# Binding the sheet of a phosphopantetheinyl transferase

The binder covers a surface of β-strands and an adjoining loop on a 4'-phosphopantetheinyl transferase domain-containing protein from Bacillaceae. Aromatic and aliphatic side chains mix with polar ones here, and the 80-residue minibinder meets them mainly with its first strand and second helix.

Target sequence: MKVEIQDLWDNLVFHYEQTEEFQLIILDNKKVEYMWDNYNTSLLKILHKKDLQYATSNGRFIERIGARLAVKLAYNKFYPKENLTDIFIQSDTRGAPSLWYQTHEIKHVVISLTHIPNYSGACLHSINSF

Starting binder: SSKIITQEIKIKIKNPKIAEELLERAEKAIKEGKLKAKEVKLVTDENGEVYLSAVAEKDDPAEAAIIILKIKDELEEENQ

Backbone model:
């Protein structure tokens, strides 16, 4: 099933900046909430089961979903061939988030997340290989 | 990674009436340690669009951007 990433981008992204190795992305959580409440099938096509479990279990569901969508949309800009439903965010025992593909930690991208009721945001730093 | 500890971000200000107060509140937030940025300033591009520019400290420009947006939203509510 095809997911129209550009439609998600156009509806959800409030602010975006990038350099060759860095991305900053902010989503409008009012738009995230509207889409979730009214037609969430588009979101379910890119959210991983573990993303949903985390957001359901930890409160502030829309903010946490927004943060995961922010990471995935920015990641897709640099890695458009990867399937976003196979990617998820997982925190270590100290609370530091990282990005995972199936059973592997994605170590070439370092992420950070932040959110408040109205906005969820992420920054992504791509680590160049030598 | 050390090359990312500071990053300029630019938040567009659609309502120019709040621009100077947004700058003042952002500067105050820096002094109070609530906004992790080395500086903030107003910038106008060649098309006349006004931005709040911030040089974000450390590794979390997203937090800086969101704090600025929170202040902007508060100001917009006060001026409606």
């Amino acid at each position: 099933m095809k997911v129209e990433i550009q439609d998600l981008w156009d509806n959800l992204v409030f602010h975006y900046e990038q350099t060759e190795e860095f991305q900053l992305i902010i989503l409008d959580n009012k738009k995230v909430e509207y889409m979730w409440d009214n037609y969430n099938t588009s979101l379910l096509k890119i959210l991983h089961k573990k993303d949903l479990q985390y957001a359901t279990s930890n409160g502030r569901f829309i903010e946490r979903i927004g943060a995961r969508l922010a990471v995935k949309l920015a990641y897709n800009k640099f890695y458009p061939k990867e399937n976003l439903t196979d990617i998820f965010i997982q925190s270590d025992t100290r609370g530091a988030p990282s990005l995972w593909y199936q059973t592997h930690e994605i170590k070439h991208v370092v992420i950070s997340l932040t959110h408040i009721p109205n906005y969820s945001g992420a920054c992504l730093h791509s680590i160049n290989s030598f | 990674s050390s090359k990312i500890i500071t990053q300029e971000i630019k938040i567009k200000i659609k309502n120019p009436k709040i621009a100077e107060e947004l700058l003042e509140r952002a500067e105050k937030a820096i002094k109070e340690g609530k906004l992790k940025a080395k500086e903030v300033k107003l910038v106008t591009d060649e098309n006349g669009e006004v931005y709040l520019s911030a040089v974000a400290e450390k590794d979390d420009p997203a937090e800086a951007a969101i704090i600025i947006l929170k202040i902007k939203d508060e100001l917009e509510e006060e001026n409606q």

All structures and binding effects here come from modelling and evaluating interfaces by computer, and none is measured. Each mutant is made from the current lead, the best binder so far, and compared with it.

## Strand 1 and helix 2

What happens when Gln7 to His, in strand 1, joins Pro61 to Leu and Leu69 to Ile, in helix 2? The mutant is predicted to bind better and becomes the current lead. His7 keeps the contact with target Phe22 and adds a hydrogen bond to target Glu21. Leu61 meets target Phe22 and Cys123, as proline did, while Ile69 adds target Ile26 to its neighbours Phe14 and Tyr119. Binder Lys58 also reaches target His125. No single mutation can take the credit.

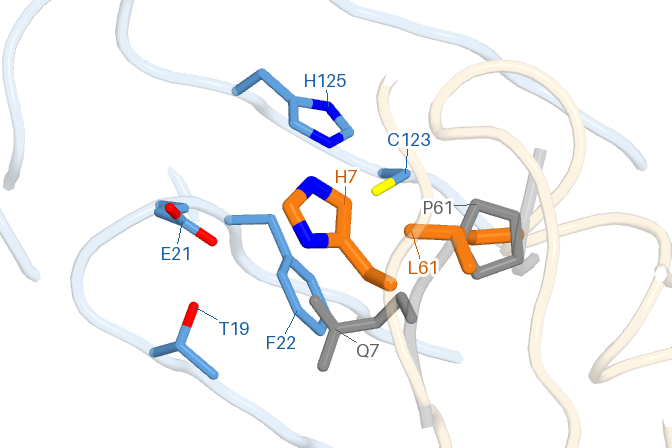
Pro61 to Leu and Gln7 to His near target Glu21, Phe22 and Cys123, with old side chains gray, new ones orange and target residues blue. These views use one predicted model apiece and draw its polar contacts as dashes; the description keeps to bonds found in a majority of the models.

How does Ile66 to Trp, in helix 2, fare? It comes out far behind in the prediction. Ile66 nestles among target Ile26, Thr114, Ile116, Tyr119 and Ser120, whereas the tryptophan mutant has no reliable placement. The indole ring is probably too bulky for this hollow.

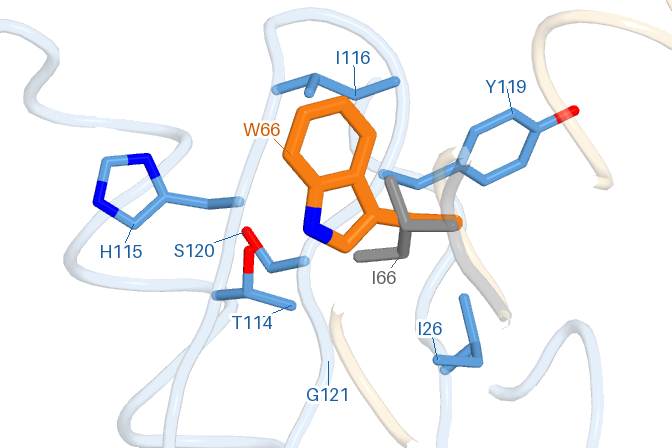
Ile66 to Trp, laid onto the earlier design's pose, with target Ile26, Thr114, Ile116 and Tyr119.

What does Leu61 to Glu do? Predicted binding is about the same, so Leu61 stays. Glutamate still lies against target Phe22 and Cys123, perhaps using its methylene groups. Binder His7 loses target Glu21, while Lys10 gains a backbone hydrogen bond to target His15.

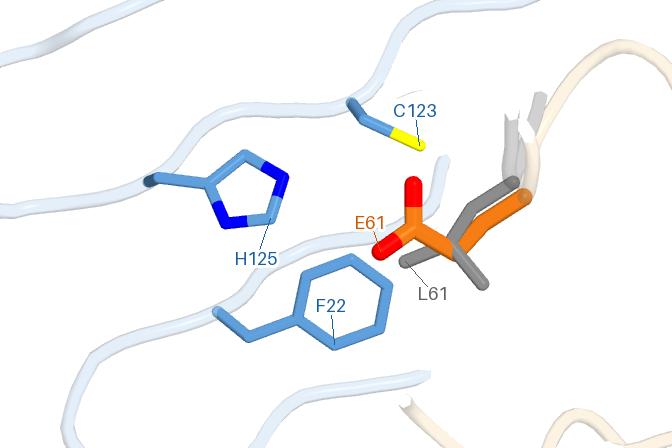
Leu61 to Glu beside target Phe22, Cys123 and His125.

What about Ile67 to Gln, also in helix 2? By the model, this mutant is more likely to bind, and it becomes the current lead. Ile67 has no persistent target contact, and glutamine only grazes target Ile116. Binder Lys58 gains a backbone hydrogen bond to target His125. A polar side chain may suit this edge, but the contacts explain little.

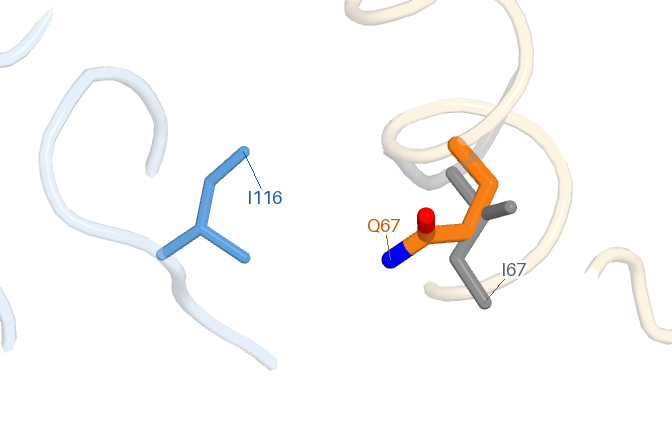
Ile67 to Gln near target Ile116.

How do His7 to Tyr, Lys58 to Leu and Asp73 to Ile work together? The mutant is predicted to bind much worse. Tyr7 leaves target Glu21 and Phe22 for His125, while Leu58 leaves His125 for target Val110, Ser112 and Cys123. Ile73 trades a hydrogen bond to target Tyr119 for contact with Phe14. Binder Ile66 and Ile69 lose some partners too, suggesting that the whole binder shifts.

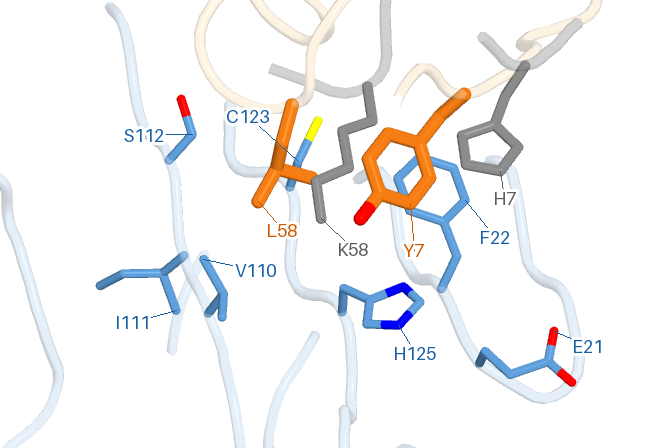
Lys58 to Leu and His7 to Tyr among target Glu21, Phe22, Val110, Ser112, Cys123 and His125.

## Helix 1 and the face of helix 2

Does the binder's Glu21 to Gln, in helix 1, matter? The prediction is essentially level, and the mutation is not kept. Neither side chain holds a target contact. The backbone hydrogen bond from binder Lys58 to target His125 disappears, so that bond seems dispensable.

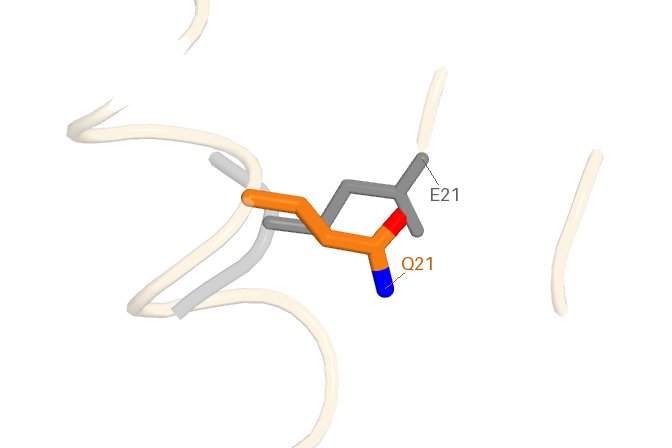
Binder Glu21 to Gln, with no target residue close enough to draw.

What follows from Glu63 to Leu, Ile69 to Arg and Lys70 to Leu, all in helix 2? Binding becomes far less likely, by the model. In the current lead, Glu63 touches target Thr114, Lys70 touches target Ile116, and Ile69 sits against target Phe14, Ile26 and Tyr119. The mutant finds no dependable binding position. Arginine's charge in that nonpolar patch is a plausible cause, though it is not tested alone.

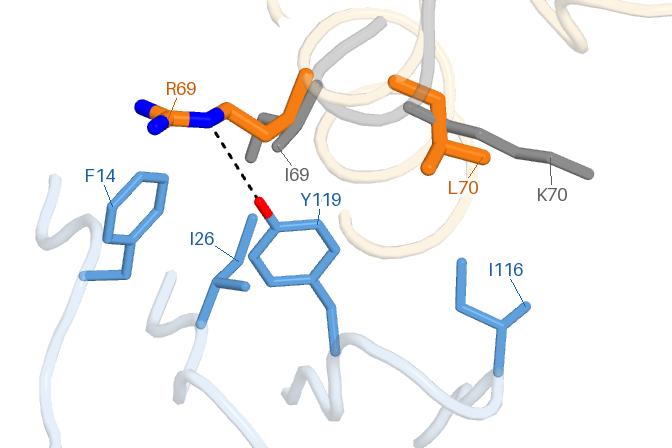
Ile69 to Arg and Lys70 to Leu with target Phe14, Ile26, Ile116 and Tyr119.

What is the effect of Ala65 to Glu, on the same helix? The mutant falls far behind in the prediction. Alanine's methyl group rests on target Leu24, and with glutamate the model cannot place the binder with confidence. A longer, charged side chain probably finds neither room nor a polar partner there.

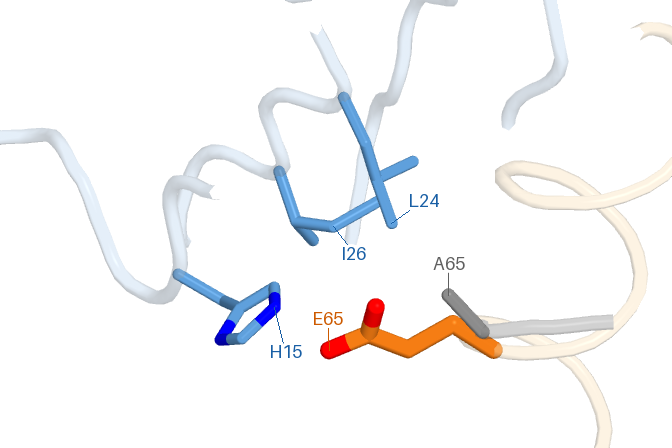
Ala65 to Glu near target His15, Leu24 and Ile26.

Farther along, how does Asp73 to Tyr compare? It is predicted to bind much worse. Aspartate lies against target Tyr119 and hydrogen-bonds to it, but tyrosine gives up both interactions and merely brushes target Lys30. The large ring seems unable to replace a short polar partner.

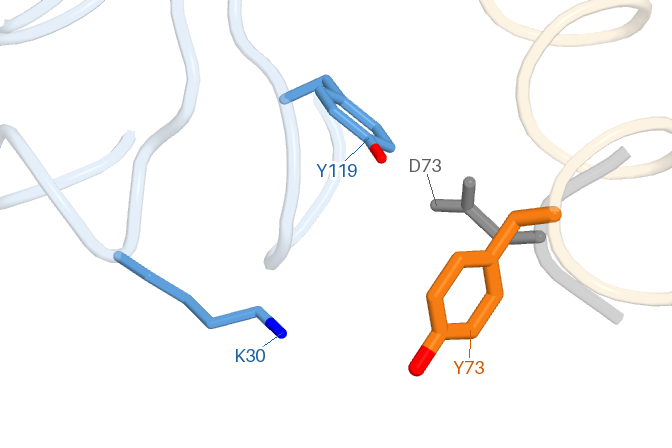
Asp73 to Tyr with target Lys30 and Tyr119.

And next door, Lys72 to Tyr? Predicted binding hardly changes, so lysine remains. It only skims target Phe14, and tyrosine makes no lasting contact. Being near a target aromatic ring does not ensure that a new ring will stack on it.

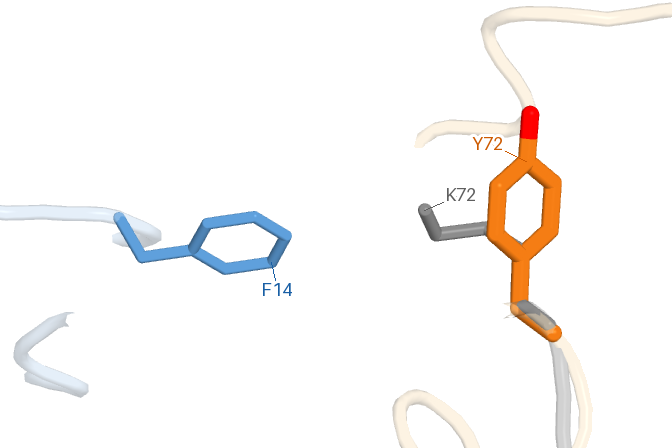
Lys72 to Tyr near target Phe14.

Where does Ile69 to Asp leave the design? It is far less likely to bind, by the model. The fit of isoleucine against target Phe14, Ile26 and Tyr119 gives way to an uncertain placement of the binder. Stripping water from a carboxylate is costly, which suggests why leucine and isoleucine sit here while both mutants with a charge at this position fare poorly.

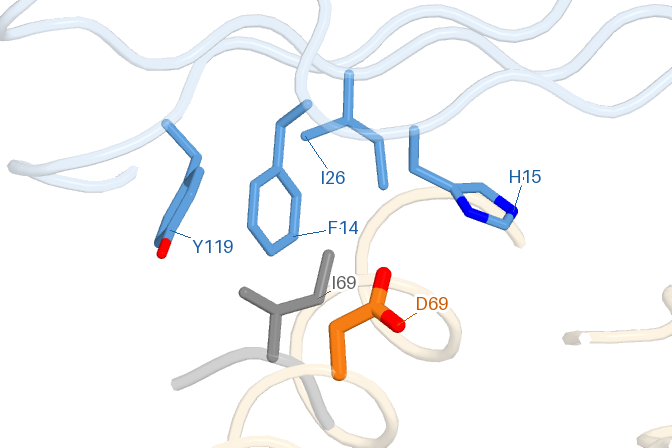
Ile69 to Asp among target Phe14, His15, Ile26 and Tyr119.

Back in helix 1, what does Ile18 to Leu bring? The mutant is about even with the current lead in the prediction and is set aside. The two side chains are similarly sized and nonpolar, and neither engages the target.

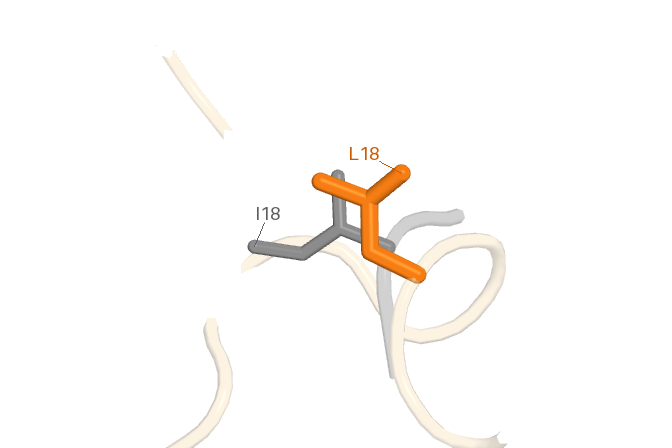
Ile18 to Leu, with no target residue within drawing range.

## The ends of helix 2 and the surrounding fold

What comes of combining Lys58 to Asp, Gln67 to Leu and Asp73 to Glu? The mutant is predicted to bind far worse. Asp58 hydrogen-bonds to target His125 and touches Phe22, Leu67 loses the light contact with target Ile116, and Glu73 keeps the hydrogen bond to target Tyr119. Binder His7, Ile9 and Ile66 lose target Glu21, Phe22 and Thr114, respectively. The cause cannot be isolated, but a bond to Tyr119 is evidently not enough.

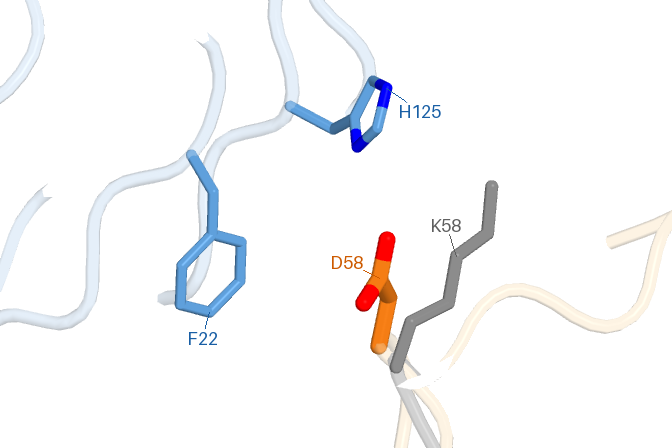
Lys58 to Asp beside target Phe22 and His125.

How does Asp73 to Ile behave on its own? It trails by a wide margin in the prediction. Isoleucine touches target Tyr119 and Phe14, but its side chain cannot form aspartate's hydrogen bond. Added nonpolar contact apparently fails to compensate, and this mutation could account for the loss in the earlier combination that includes it.

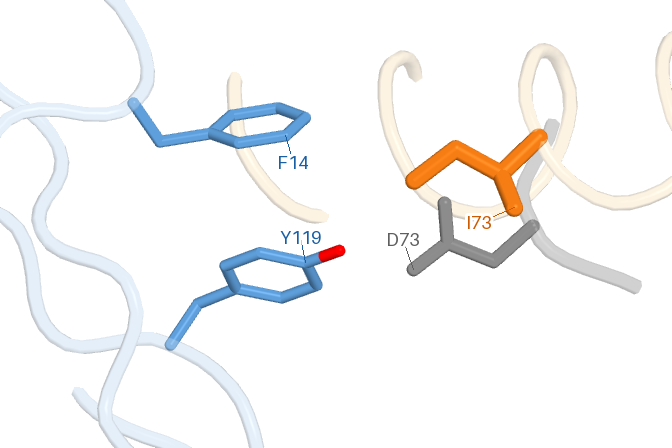
Asp73 to Ile with target Phe14 and Tyr119.

What if His7 to Ser and Ile11 to Phe, in strand 1, accompany Ile66 to Gln? The model makes binding much less likely. In the current lead, His7 meets target Glu21 and Phe22, Ile11 meets target His15, and Ile66 fills the hollow by target Ile26 and Ile116. The mutant has no trustworthy bound arrangement. A polar amide may suit that hollow poorly, but the strand mutations could also be responsible.

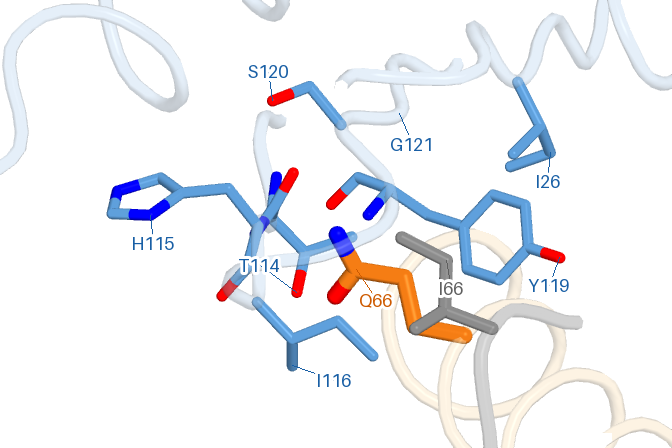
Ile66 to Gln, laid onto the earlier design's pose, with target Ile26, Thr114, Ile116 and Tyr119.

Does Ala19 to Gln, in helix 1, make a difference? Predicted binding is much the same, and alanine is retained. Neither residue stays in touch with the target. Binder Lys58 again loses its backbone hydrogen bond to target His125 without evident cost.

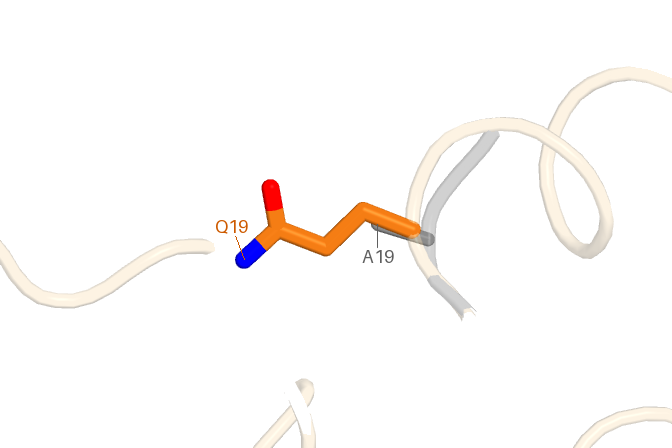
Ala19 to Gln, with no target residue near enough to show.

## What this surface asks of a binder

The best design carries Gln7 to His, Pro61 to Leu, Ile67 to Gln and Leu69 to Ile. It is predicted to bind far better than the starting binder, with a confidently modelled interface.

Final binder: SSKIITHEIKIKIKNPKIAEELLERAEKAIKEGKLKAKEVKLVTDENGEVYLSAVAEKDDLAEAAIQIIKIKDELEEENQ

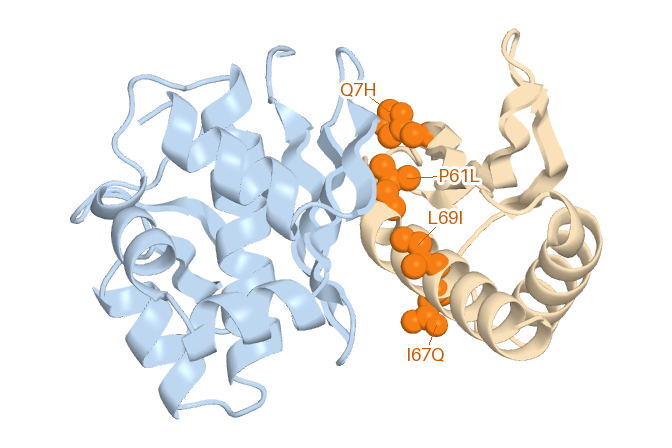
The final complex, with the target pale blue, the binder pale orange and side chains that differ from the start as orange spheres.

The predictions favor a compact, nonpolar centre on helix 2: a small Ala65 against target Leu24, Ile66 in the hollow by target Ile26 and Ile116, and Ile69 against target Phe14, Ile26 and Tyr119. Beside this centre, they favor Asp73 as a short hydrogen-bonding partner for target Tyr119, and glutamine over isoleucine at position 67.

Strand 1 extends the modelled interface, with His7 and Ile9 against target Phe22, Ile11 against target His15, and a backbone hydrogen bond from Lys10 to target Glu17. Position 61 accepts leucine or glutamate, and the single mutations at 18, 19, 21 and 72 matter little. The changes to avoid, by the model, are a bulky ring at 66, an acidic side chain at 65 or 69, and an aliphatic or aromatic replacement for Asp73.